# An antibody Fv against a bacterial molybdopterin synthase sulfur carrier subunit

Target sequence: MRVTVKLFATFRDGRFKVEEWDLPEESRLMDVLQPLNIKPKEVAICLVNGRNVNEQHVLKDGDTIALFPPVGGG

Starting Fv: VH: QVQLVQSGAEVKKPGASVKVSCKASGYNVYLLPIEWVRQAPRQGLEWMGEILFVSRRKRLNQKFKDRVTMTRDTSTSTVYMELSSLRSEDTAVYYCARLYFFNEESYWGQGTLVTVSS VL: DIVMTQTPLSLSVTPGQPASISCRSSQSLLTSNGDTSLYWYLHKPGQPPQLLIYEVSDRASGVPDRFSGSGSGTDFTLKISRVEAEDVGVYYCMQNKKMPPTFGGGTKVEIK

The predicted pose of the binder on its target:
């Protein structure tokens, strides 16, 4: 199945802004975090198609995932 | 547990190419970035590049940019590193690896000796 | 590229005695999220390299507590409180702050 991965703020450092990924069927949000070397606790906001989810959320073909780190005061 | 098993040693002449395979097993291998690191005799470790099964994006050390090709075969859980236009200084042990995973572990293949001699 | 410089090039250590290895980077390894991307690996004879320390001071899974890392910015140290026979090998520091990741030249540790 094909999904779109969007990274925001410091998650972009050394990575990307937007990529399309080919994931196995029944992949979960955790399966997106692992290749990025991002721990679930480092994610402040996780959206799938604009809705808040947790790392156990099962993804579907065509999903758009948005990952936001904590906003640092600055 | 993740295991990385590499193809056997090779002897090549200058100007030839070598293609080293790395078969991954264990944990969900589609999610495992595979990196390539080499060590020439009496030299340190040198990072060459990485490939990820789920993404088409590759990251390469600019030192090797036009000589290194990385490919994958998801049906056999195998990645390949091909180094072209070989020189004697390319003689080294080549490792496929994940240098750190969740910042707590690393996984390394057994190494593949490539000897380049005329 | 970030240049990683290790000293000494080799150590000959009496079993049970401490050892100390220095690593200096050509620029700060502090990342934008506050982590420091400095890692230590051990390459034992006849084995592939293995991770010892990540993020300056955190021990990898299964690594004995006689190994400790410290440092900040550009200067880092790996210490072995009591060297044992199985600690023989070449130790490497590595940075992953800036592409490409780069390793130090290595420090060979052997038993006297």
């Amino acid at each position: 199945m094909r999904v779109t991965v969007k990274l925001f703020a410091t998650f972009r450092d050394g990575r990307f802004k937007v990529e399309e990924w080919d994931l196995p069927e029944e992949s979960r949000l955790m399966d997106v975090l692992q290749p990025l070397n991002i721990k679930p606790k480092e994610v402040a906001i996780c959206l799938v198609n604009g809705r808040n989810v947790n790392e156990q959320h099962v993804l579907k073909d065509g999903d758009t995932i948005a990952l936001f780190p904590p906003v640092g005061g600055g | 547990q993740v295991q990385l098993v590499q193809s056997g040693a090779e002897v090549k002449k200058p100007g030839a190419s070598v293609k080293v395979s790395c078969k991954a097993s264990g944990y969900n291998v589609y999610l495992l970035p595979i990196e390539w690191v080499r060590q020439a005799p009496r030299q340190g470790l040198e990072w060459m590049g990485e490939i990820l099964f789920v993404s088409r994006r590759k990251r390469l050390n600019q030192k090797f940019k036009d000589r290194v090709t990385m490919t994958r075969d998801t049906s056999t859980s195998t990645v390949y590193m091909e180094l072209s236009s070989l020189r004697s200084e390319d003689t080294a042990v080549y490792y496929c690896a994940r240098l750190y995973f969740f910042n707590e572990e690393s996984y390394w293949g057994q190494g593949t000796l490539v000897t380049v001699s005329s | 590229d970030i240049v990683m410089t290790q000293t000494p090039l080799s150590l000959s250590v009496t079993p049970g005695q401490p050892a100390s290895i220095s690593c200096r980077s050509s620029q700060s390894l502090l990342t934008s999220n506050g982590d420091t991307s400095l890692y230590w690996y051990l390459h034992k004879p006849g084995q592939p390299p293995q991770l010892l320390i990540y993020e300056v001071s955190d021990r990898a899974s299964g690594v004995p507590d006689r190994f400790s890392g410290s440092g900040s910015g550009t200067d880092f140290t790996l210490k072995i409180s009591r060297v044992e026979a199985e600690d023989v090998g070449v130790y490497y520091c590595m940075q992953n702050k800036k592409m490409p990741p780069t390793f130090g030249g290595g420090t060979k540790v052997e038993i006297k």

The site on the sulfur carrier subunit spans a strand (Glu19 to Leu23), a helical patch (Asp31, Gln34, Pro35) and nearby loops. At the start, CDR-H2 lies against the strand, CDR-H1 covers target Pro24 and the helical patch, CDR-H3 meets target Gln34 and Asn37, and CDR-L1 reaches target Asp13.

All structures and outcomes here are computed, and none has been checked by experiment. Numbering is sequential along each chain.

## 1. Heavy-chain L31I and L52V

Versus the starting design, this variant is probably the weaker binder. Heavy-chain Leu31 and Leu52 both rest on target Pro35, and also on target Asp31 and Trp21 respectively. The variant has no reliable pose. Beta-branched side chains may fit this patch poorly, though neither swap is isolated.

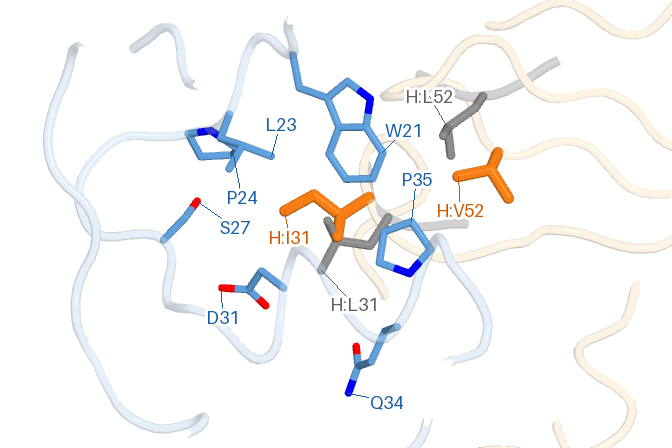
Heavy-chain L31I and L52V near target Trp21, Asp31 and Pro35, with old side chains gray, new ones orange and target residues blue. Dashes in these pictures mark polar contacts in a single prediction; the text follows the consensus of the predictions, so the two can differ.

## 2. Heavy-chain Y30F, L31V and R98H

This trio likely disfavors complex formation. Beforehand, heavy-chain Tyr30 lies against target Pro24, heavy-chain Leu31 covers the helical patch, and heavy-chain Arg98 grazes target Asn37. Afterward the Fv cannot be placed confidently. Losing that leucine is shared with step 1, which makes it a suspect.

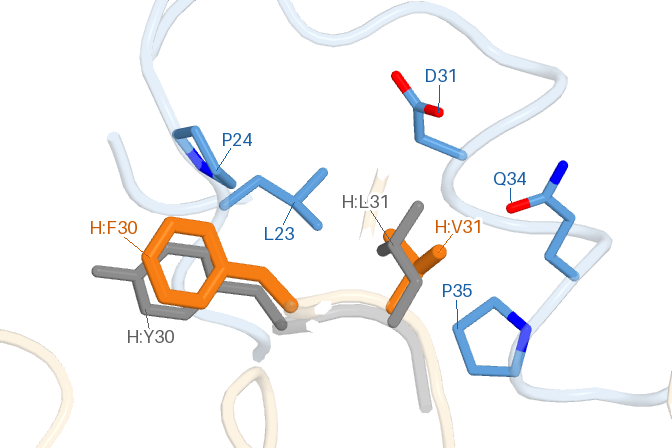
Heavy-chain L31V and Y30F near target Pro24, Asp31 and Pro35.

## 3. Heavy-chain F101Y

Flag on F101Y: possibly no effect on predicted affinity. The CDR-H3 phenylalanine skims target Asn37, and tyrosine skims both target Gln34 and Asn37. The added hydroxyl finds no steady partner here.

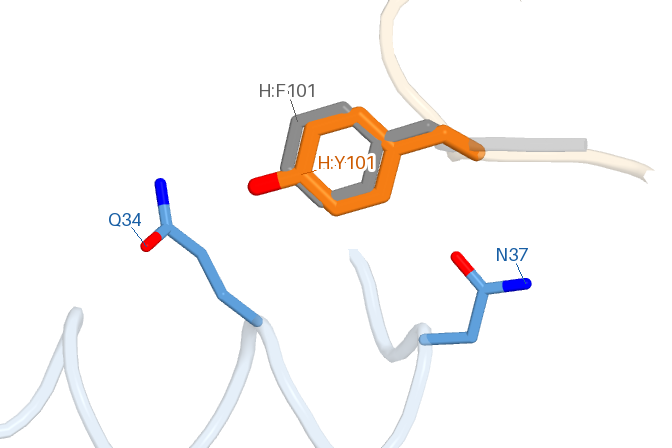
Heavy-chain F101Y beside target Gln34 and Asn37.

## 4. Light-chain S32Y

The binder with S32Y is predicted to be a hit comparable to the current lead, still the starting design. In CDR-L1, serine's hydrogen bond to target Asp13 gives way to tyrosine packing against target Thr10, apparently an even trade.

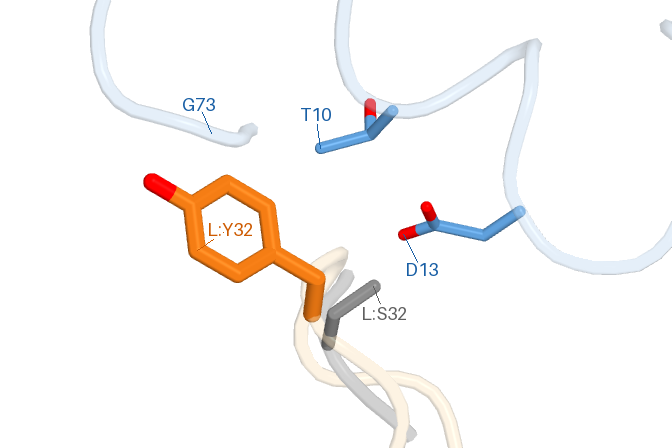
Light-chain S32Y with target Thr10, Asp13 and Gly73.

## 5. Heavy-chain Y30W, R59N and Y100N

In a word, the prediction for these swaps is neutral. Heavy-chain Trp30 keeps target Pro24 and spreads onto target Asp22. Heavy-chain Asn59 loses arginine's faint touch on target Gly14, while heavy-chain Asn100 turns a glancing contact with target Asn37 into a backbone hydrogen bond. None is carried forward.

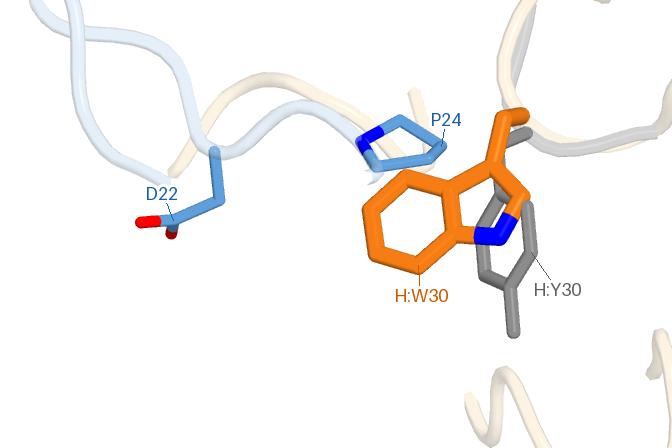
Heavy-chain Y30W with target Asp22 and Pro24.

## 6. Heavy-chain Y30L

Variant Y30L, modelled against the target, shows a gain in affinity. This CDR-H1 leucine sits on target Pro24 as tyrosine did, while contact with target Pro35 passes from heavy-chain Leu52 to Val54. A smaller aliphatic side chain may let the neighboring loops settle better. The variant becomes the current lead.

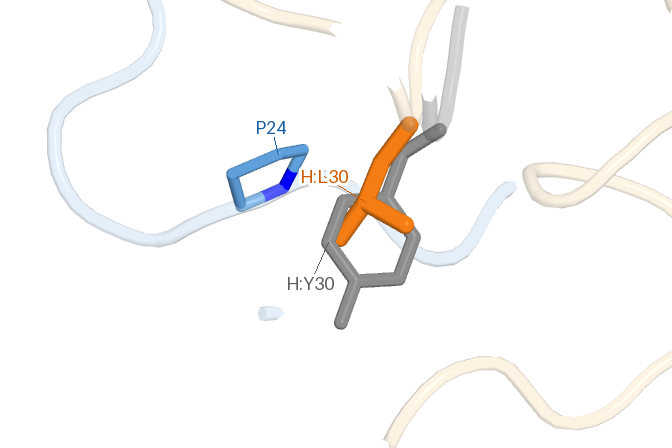
Heavy-chain Y30L beside target Pro24.

## 7. Heavy-chain R57E

Versus the current lead, the R57E variant is predicted to be the weaker binder. Heavy-chain Arg57 in CDR-H2 forms a salt bridge with target Glu19, and the variant yields no dependable pose. Repulsion between the two carboxylates is a plausible cause.

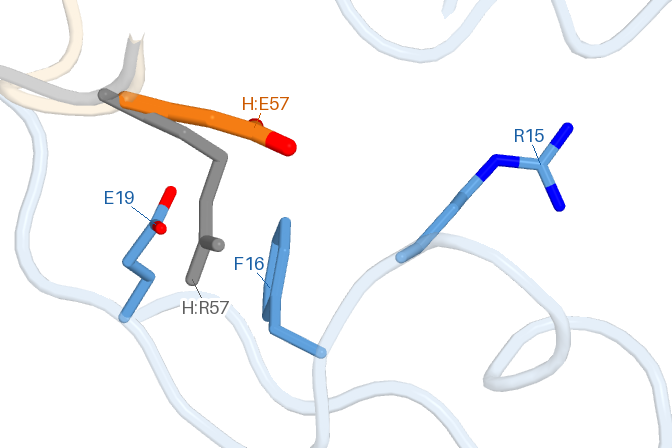
Heavy-chain R57E, laid onto the earlier design's pose, near target Arg15, Phe16 and Glu19.

## 8. Heavy-chain R57Q

R57Q likely leaves complex formation unaffected. Glutamine gives up the salt bridge to target Glu19 and leans on target Arg15. Heavy-chain Val54 loses its backbone bond to target Asp22, while heavy-chain Phe102 picks up target Met30. The bridge thus seems dispensable, suggesting that step 7 suffers from the added negative charge. The lead keeps arginine.

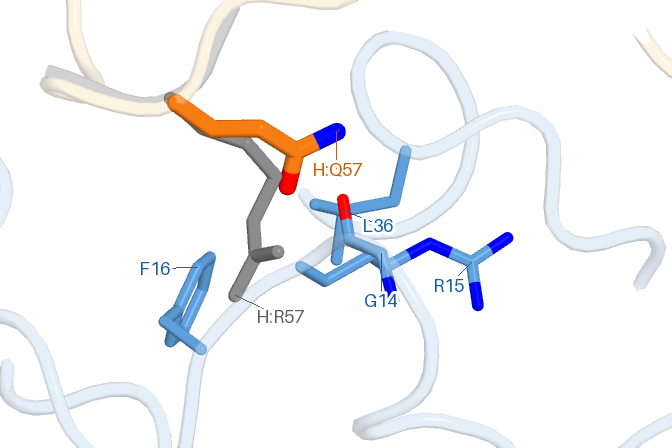
Heavy-chain R57Q near target Gly14, Arg15 and Phe16, with the old binder laid onto the new pose.

## 9. Heavy-chain S55T

Flag on S55T: a large predicted affinity loss. In the lead, heavy-chain Ser55 of CDR-H2 tucks against target Trp21. With threonine, no convincing pose emerges. The swap adds only a methyl group, so space beside the strand is probably tight, or the loop tolerates branching badly here.

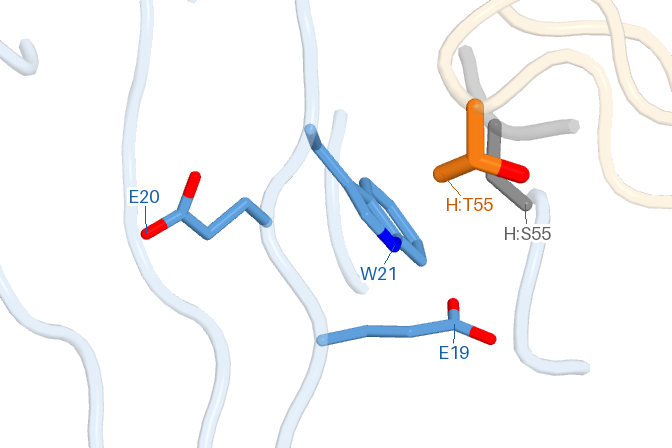
Heavy-chain S55T with target Glu19, Glu20 and Trp21.

## 10. Heavy-chain F53L, F101Y and F102Y

The binder with these swaps is a weaker predicted hit than the current lead. Heavy-chain Phe53 has no stable target contact, heavy-chain Phe101 and Phe102 press on target Gln34, and the latter also meets target Lys39. The variant's placement is uncertain, so contacts cannot identify the cause.

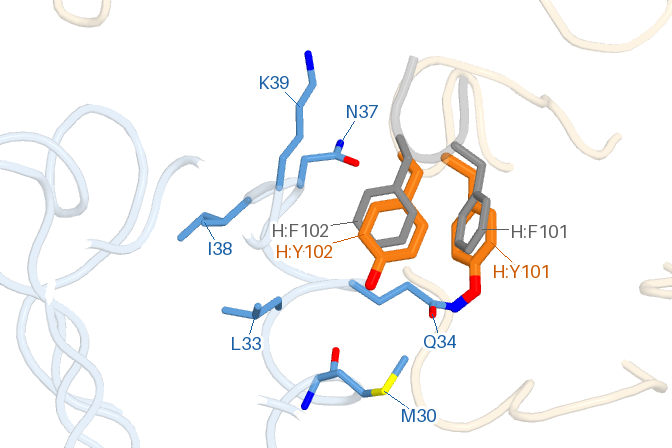
Heavy-chain F102Y and F101Y near target Gln34, Asn37 and Lys39.

## 11. Heavy-chain N28K and V54Y

Summed up in a word, the computed result is worse. Heavy-chain Asn28 only brushes target Asp31 and Gln34, whereas lysine forms a salt bridge with that aspartate. Heavy-chain Tyr54 keeps valine's contacts with target Trp21, Asp22 and Pro35 but loses target Leu23, and heavy-chain Leu30 leaves target Pro24. The bulky ring may cost more than the charge pair returns.

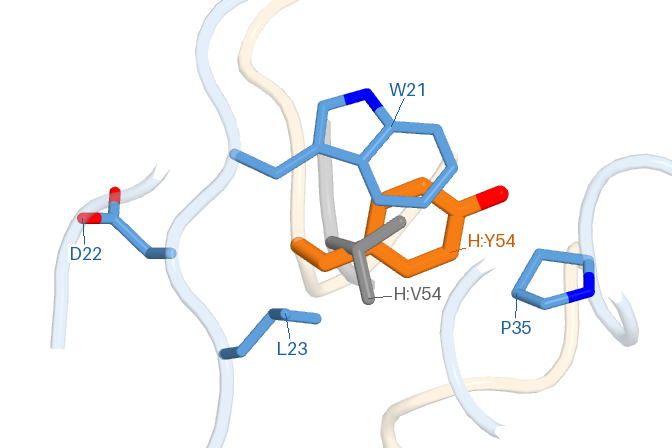
Heavy-chain V54Y with target Trp21, Asp22, Leu23 and Pro35.

## 12. Heavy-chain N28R and F101Y, light-chain S32R

Modelled against the target, this variant gains affinity. Heavy-chain Arg28 replaces asparagine's marginal contacts with a salt bridge to target Asp31 and a hydrogen bond to target Ser27. Heavy-chain Tyr101 still packs against target Gln34 and now hydrogen-bonds to it. Light-chain Arg32 pairs with target Asp13, where the lead's serine has no lasting contact. Heavy-chain Glu104 also gains a salt bridge to target Lys39.

Matching the target's acids with long cationic side chains plausibly helps, but the credit belongs to the set. All three swaps enter the current lead.

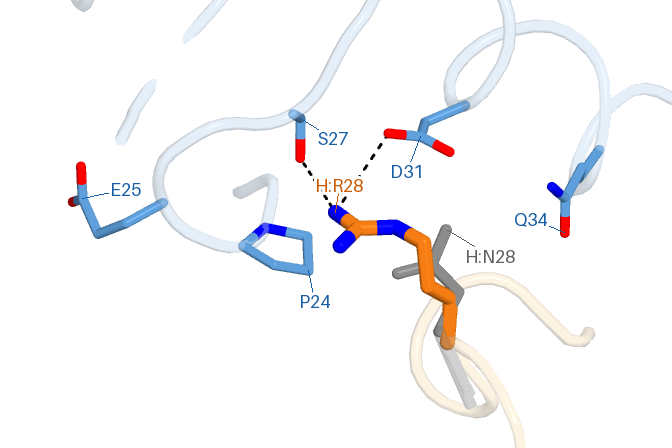
Heavy-chain N28R near target Ser27, Asp31 and Gln34.

## 13. Heavy-chain R57S and F102D

Versus the current lead, this variant is expected to bind far more weakly. Heavy-chain Phe102 lies across target Gln34, Asn37, Ile38 and Lys39, while aspartate scarcely reaches the glutamine. Heavy-chain Ser57 loses the bridge to target Glu19. The pose shifts, and new salt bridges from light-chain Asp35 to target Lys39 and Lys41 do not compensate. Given step 8, the missing ring is the likelier cause.

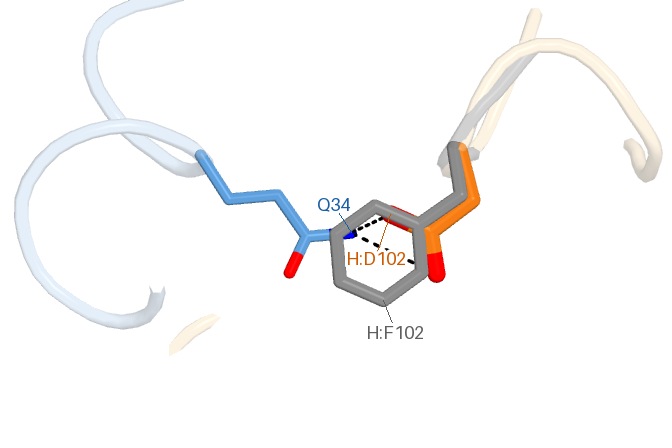
Heavy-chain F102D beside target Gln34, with the old binder laid onto the new pose.

## 14. Heavy-chain P33L

P33L likely disfavors complex formation, and strongly. The CDR-H1 proline rests on target Pro35, but leucine meets target Asn37 instead. Heavy-chain Leu31 comes off target Gln34 and Pro35, and heavy-chain Val54 loses its backbone bond to target Asp22. The compact, rigid proline seems to keep these surrounding contacts aligned.

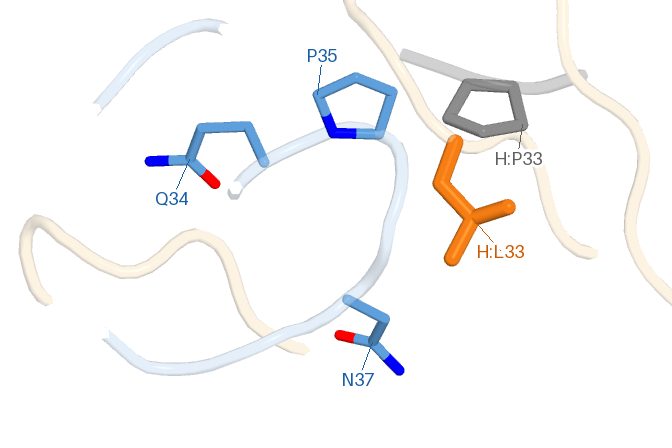
Heavy-chain P33L with target Gln34, Pro35 and Asn37.

## 15. Heavy-chain V54P and F102H, light-chain N33T

Flag on this trio: a steep drop in predicted affinity. In the lead, heavy-chain Val54 bonds backbone to backbone with target Asp22, heavy-chain Phe102 covers target Asn37 to Lys39, and light-chain Asn33 touches target Thr10. The variant has no trustworthy pose. Proline lacks a backbone NH and histidine is more polar than phenylalanine, so either could contribute.

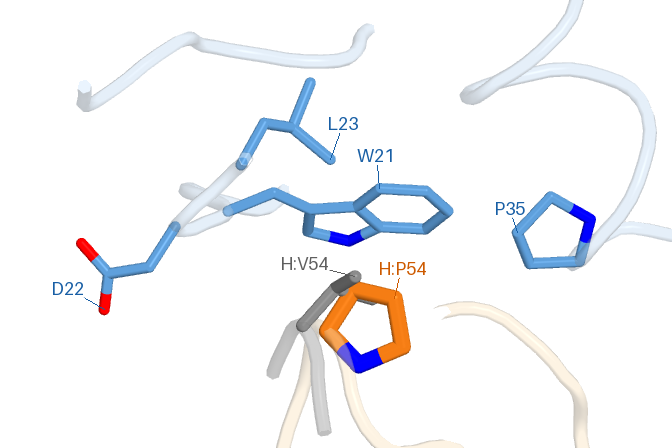
Heavy-chain V54P near target Trp21, Asp22 and Pro35.

## 16. Heavy-chain E104Y, light-chain T31N

The binder with this pair is a stronger predicted hit than the current lead. Heavy-chain Tyr104 in CDR-H3 gives up glutamate's bridge to target Lys39 and finds no steady partner. Light-chain position 31 has none before or after. Among other shifts, heavy-chain Phe102 extends onto target Pro40 and light-chain Arg32 onto target Thr10. The contacts do not clearly explain the gain. Both swaps are carried forward.

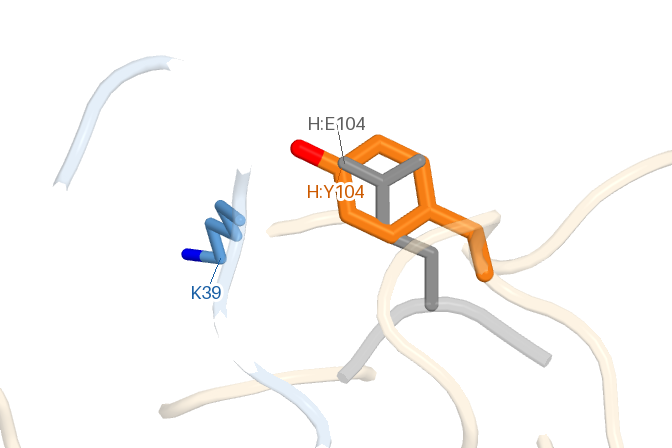
Heavy-chain E104Y with target Lys39.

## 17. Heavy-chain R28N and F102Y, light-chain R32S

This variant, computed against the target, loses affinity. The two reversions remove the salt bridges to target Asp31 and Asp13. Heavy-chain Tyr102 keeps most of phenylalanine's packing, trading target Gln34 for Leu33. The lost arginines are the simplest explanation, consistent with step 12, although F102Y may share the blame.

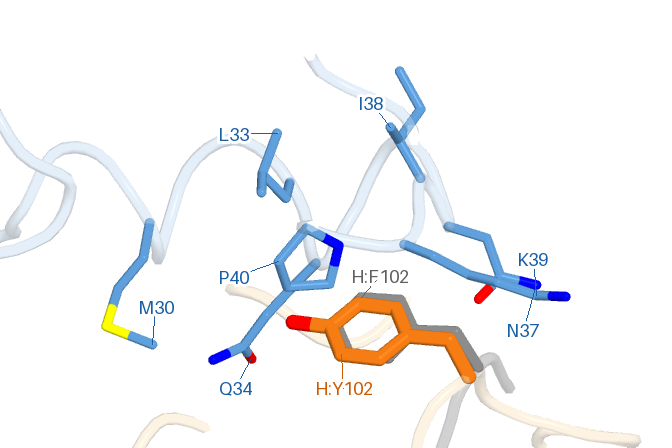
Heavy-chain F102Y near target Leu33, Gln34 and Asn37 through Pro40.

## 18. Heavy-chain R57H, light-chain N33F

The one-word prediction here is neutral. Heavy-chain His57 leaves target Phe16 and Glu19 to hydrogen-bond with the backbone of target Gly14 and Arg15. Light-chain Phe33 replaces faint contacts with packing on target Glu42 and Pro70. Heavy-chain Leu31 and Val54 lose contacts, perhaps cancelling these gains. The lead is unchanged.

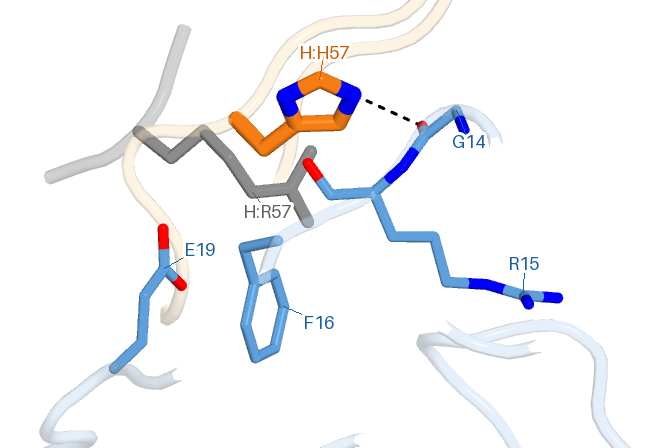
Heavy-chain R57H with target Gly14, Arg15, Phe16 and Glu19.

## The resulting design

The best design is the lead from step 16: VH: QVQLVQSGAEVKKPGASVKVSCKASGYRVLLLPIEWVRQAPRQGLEWMGEILFVSRRKRLNQKFKDRVTMTRDTSTSTVYMELSSLRSEDTAVYYCARLYYFNYESYWGQGTLVTVSS VL: DIVMTQTPLSLSVTPGQPASISCRSSQSLLNRNGDTSLYWYLHKPGQPPQLLIYEVSDRASGVPDRFSGSGSGTDFTLKISRVEAEDVGVYYCMQNKKMPPTFGGGTKVEIK

It carries heavy-chain N28R, Y30L, F101Y and E104Y with light-chain T31N and S32R. It is predicted to bind far better than the start, with moderate confidence in the modelled interface.

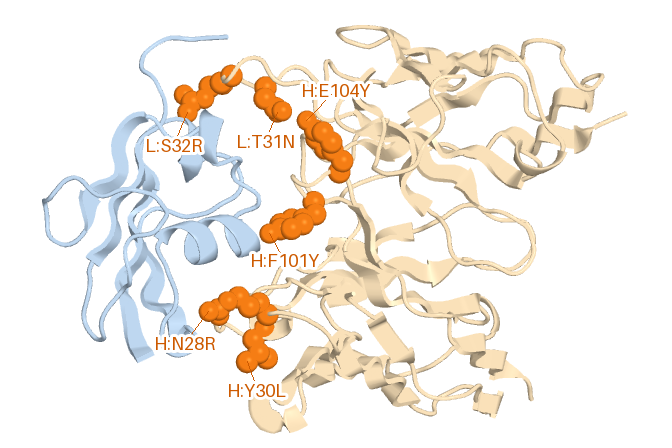
The whole final complex, with the target pale blue, the binder pale orange and side chains that differ from the start as orange spheres.

## What this target wants

The predictions favor a compact nonpolar core around target Trp21 and Pro35, supplied by heavy-chain Leu31, Pro33 and Val54, with the valine's backbone bonded to target Asp22. They prefer leucine at heavy-chain 30, a small serine at heavy-chain 55, and phenylalanine at heavy-chain 102 to cover target Gln34 and Asn37 through Pro40.

Around that core, they favor arginines at heavy-chain 28 and light-chain 32, facing target Asp31 and Asp13, together with heavy-chain Tyr101 on target Gln34. These are supported as a group, as is the pairing of heavy-chain Tyr104 with light-chain Asn31. Heavy-chain 57 accepts arginine or a neutral polar residue such as glutamine.

The clearest swaps to avoid are heavy-chain P33L, S55T and R57E. On evidence from combined swaps only, the predictions also discourage beta-branching at heavy-chain 31, tyrosine or proline at heavy-chain 54, and more polar replacements for heavy-chain Phe102.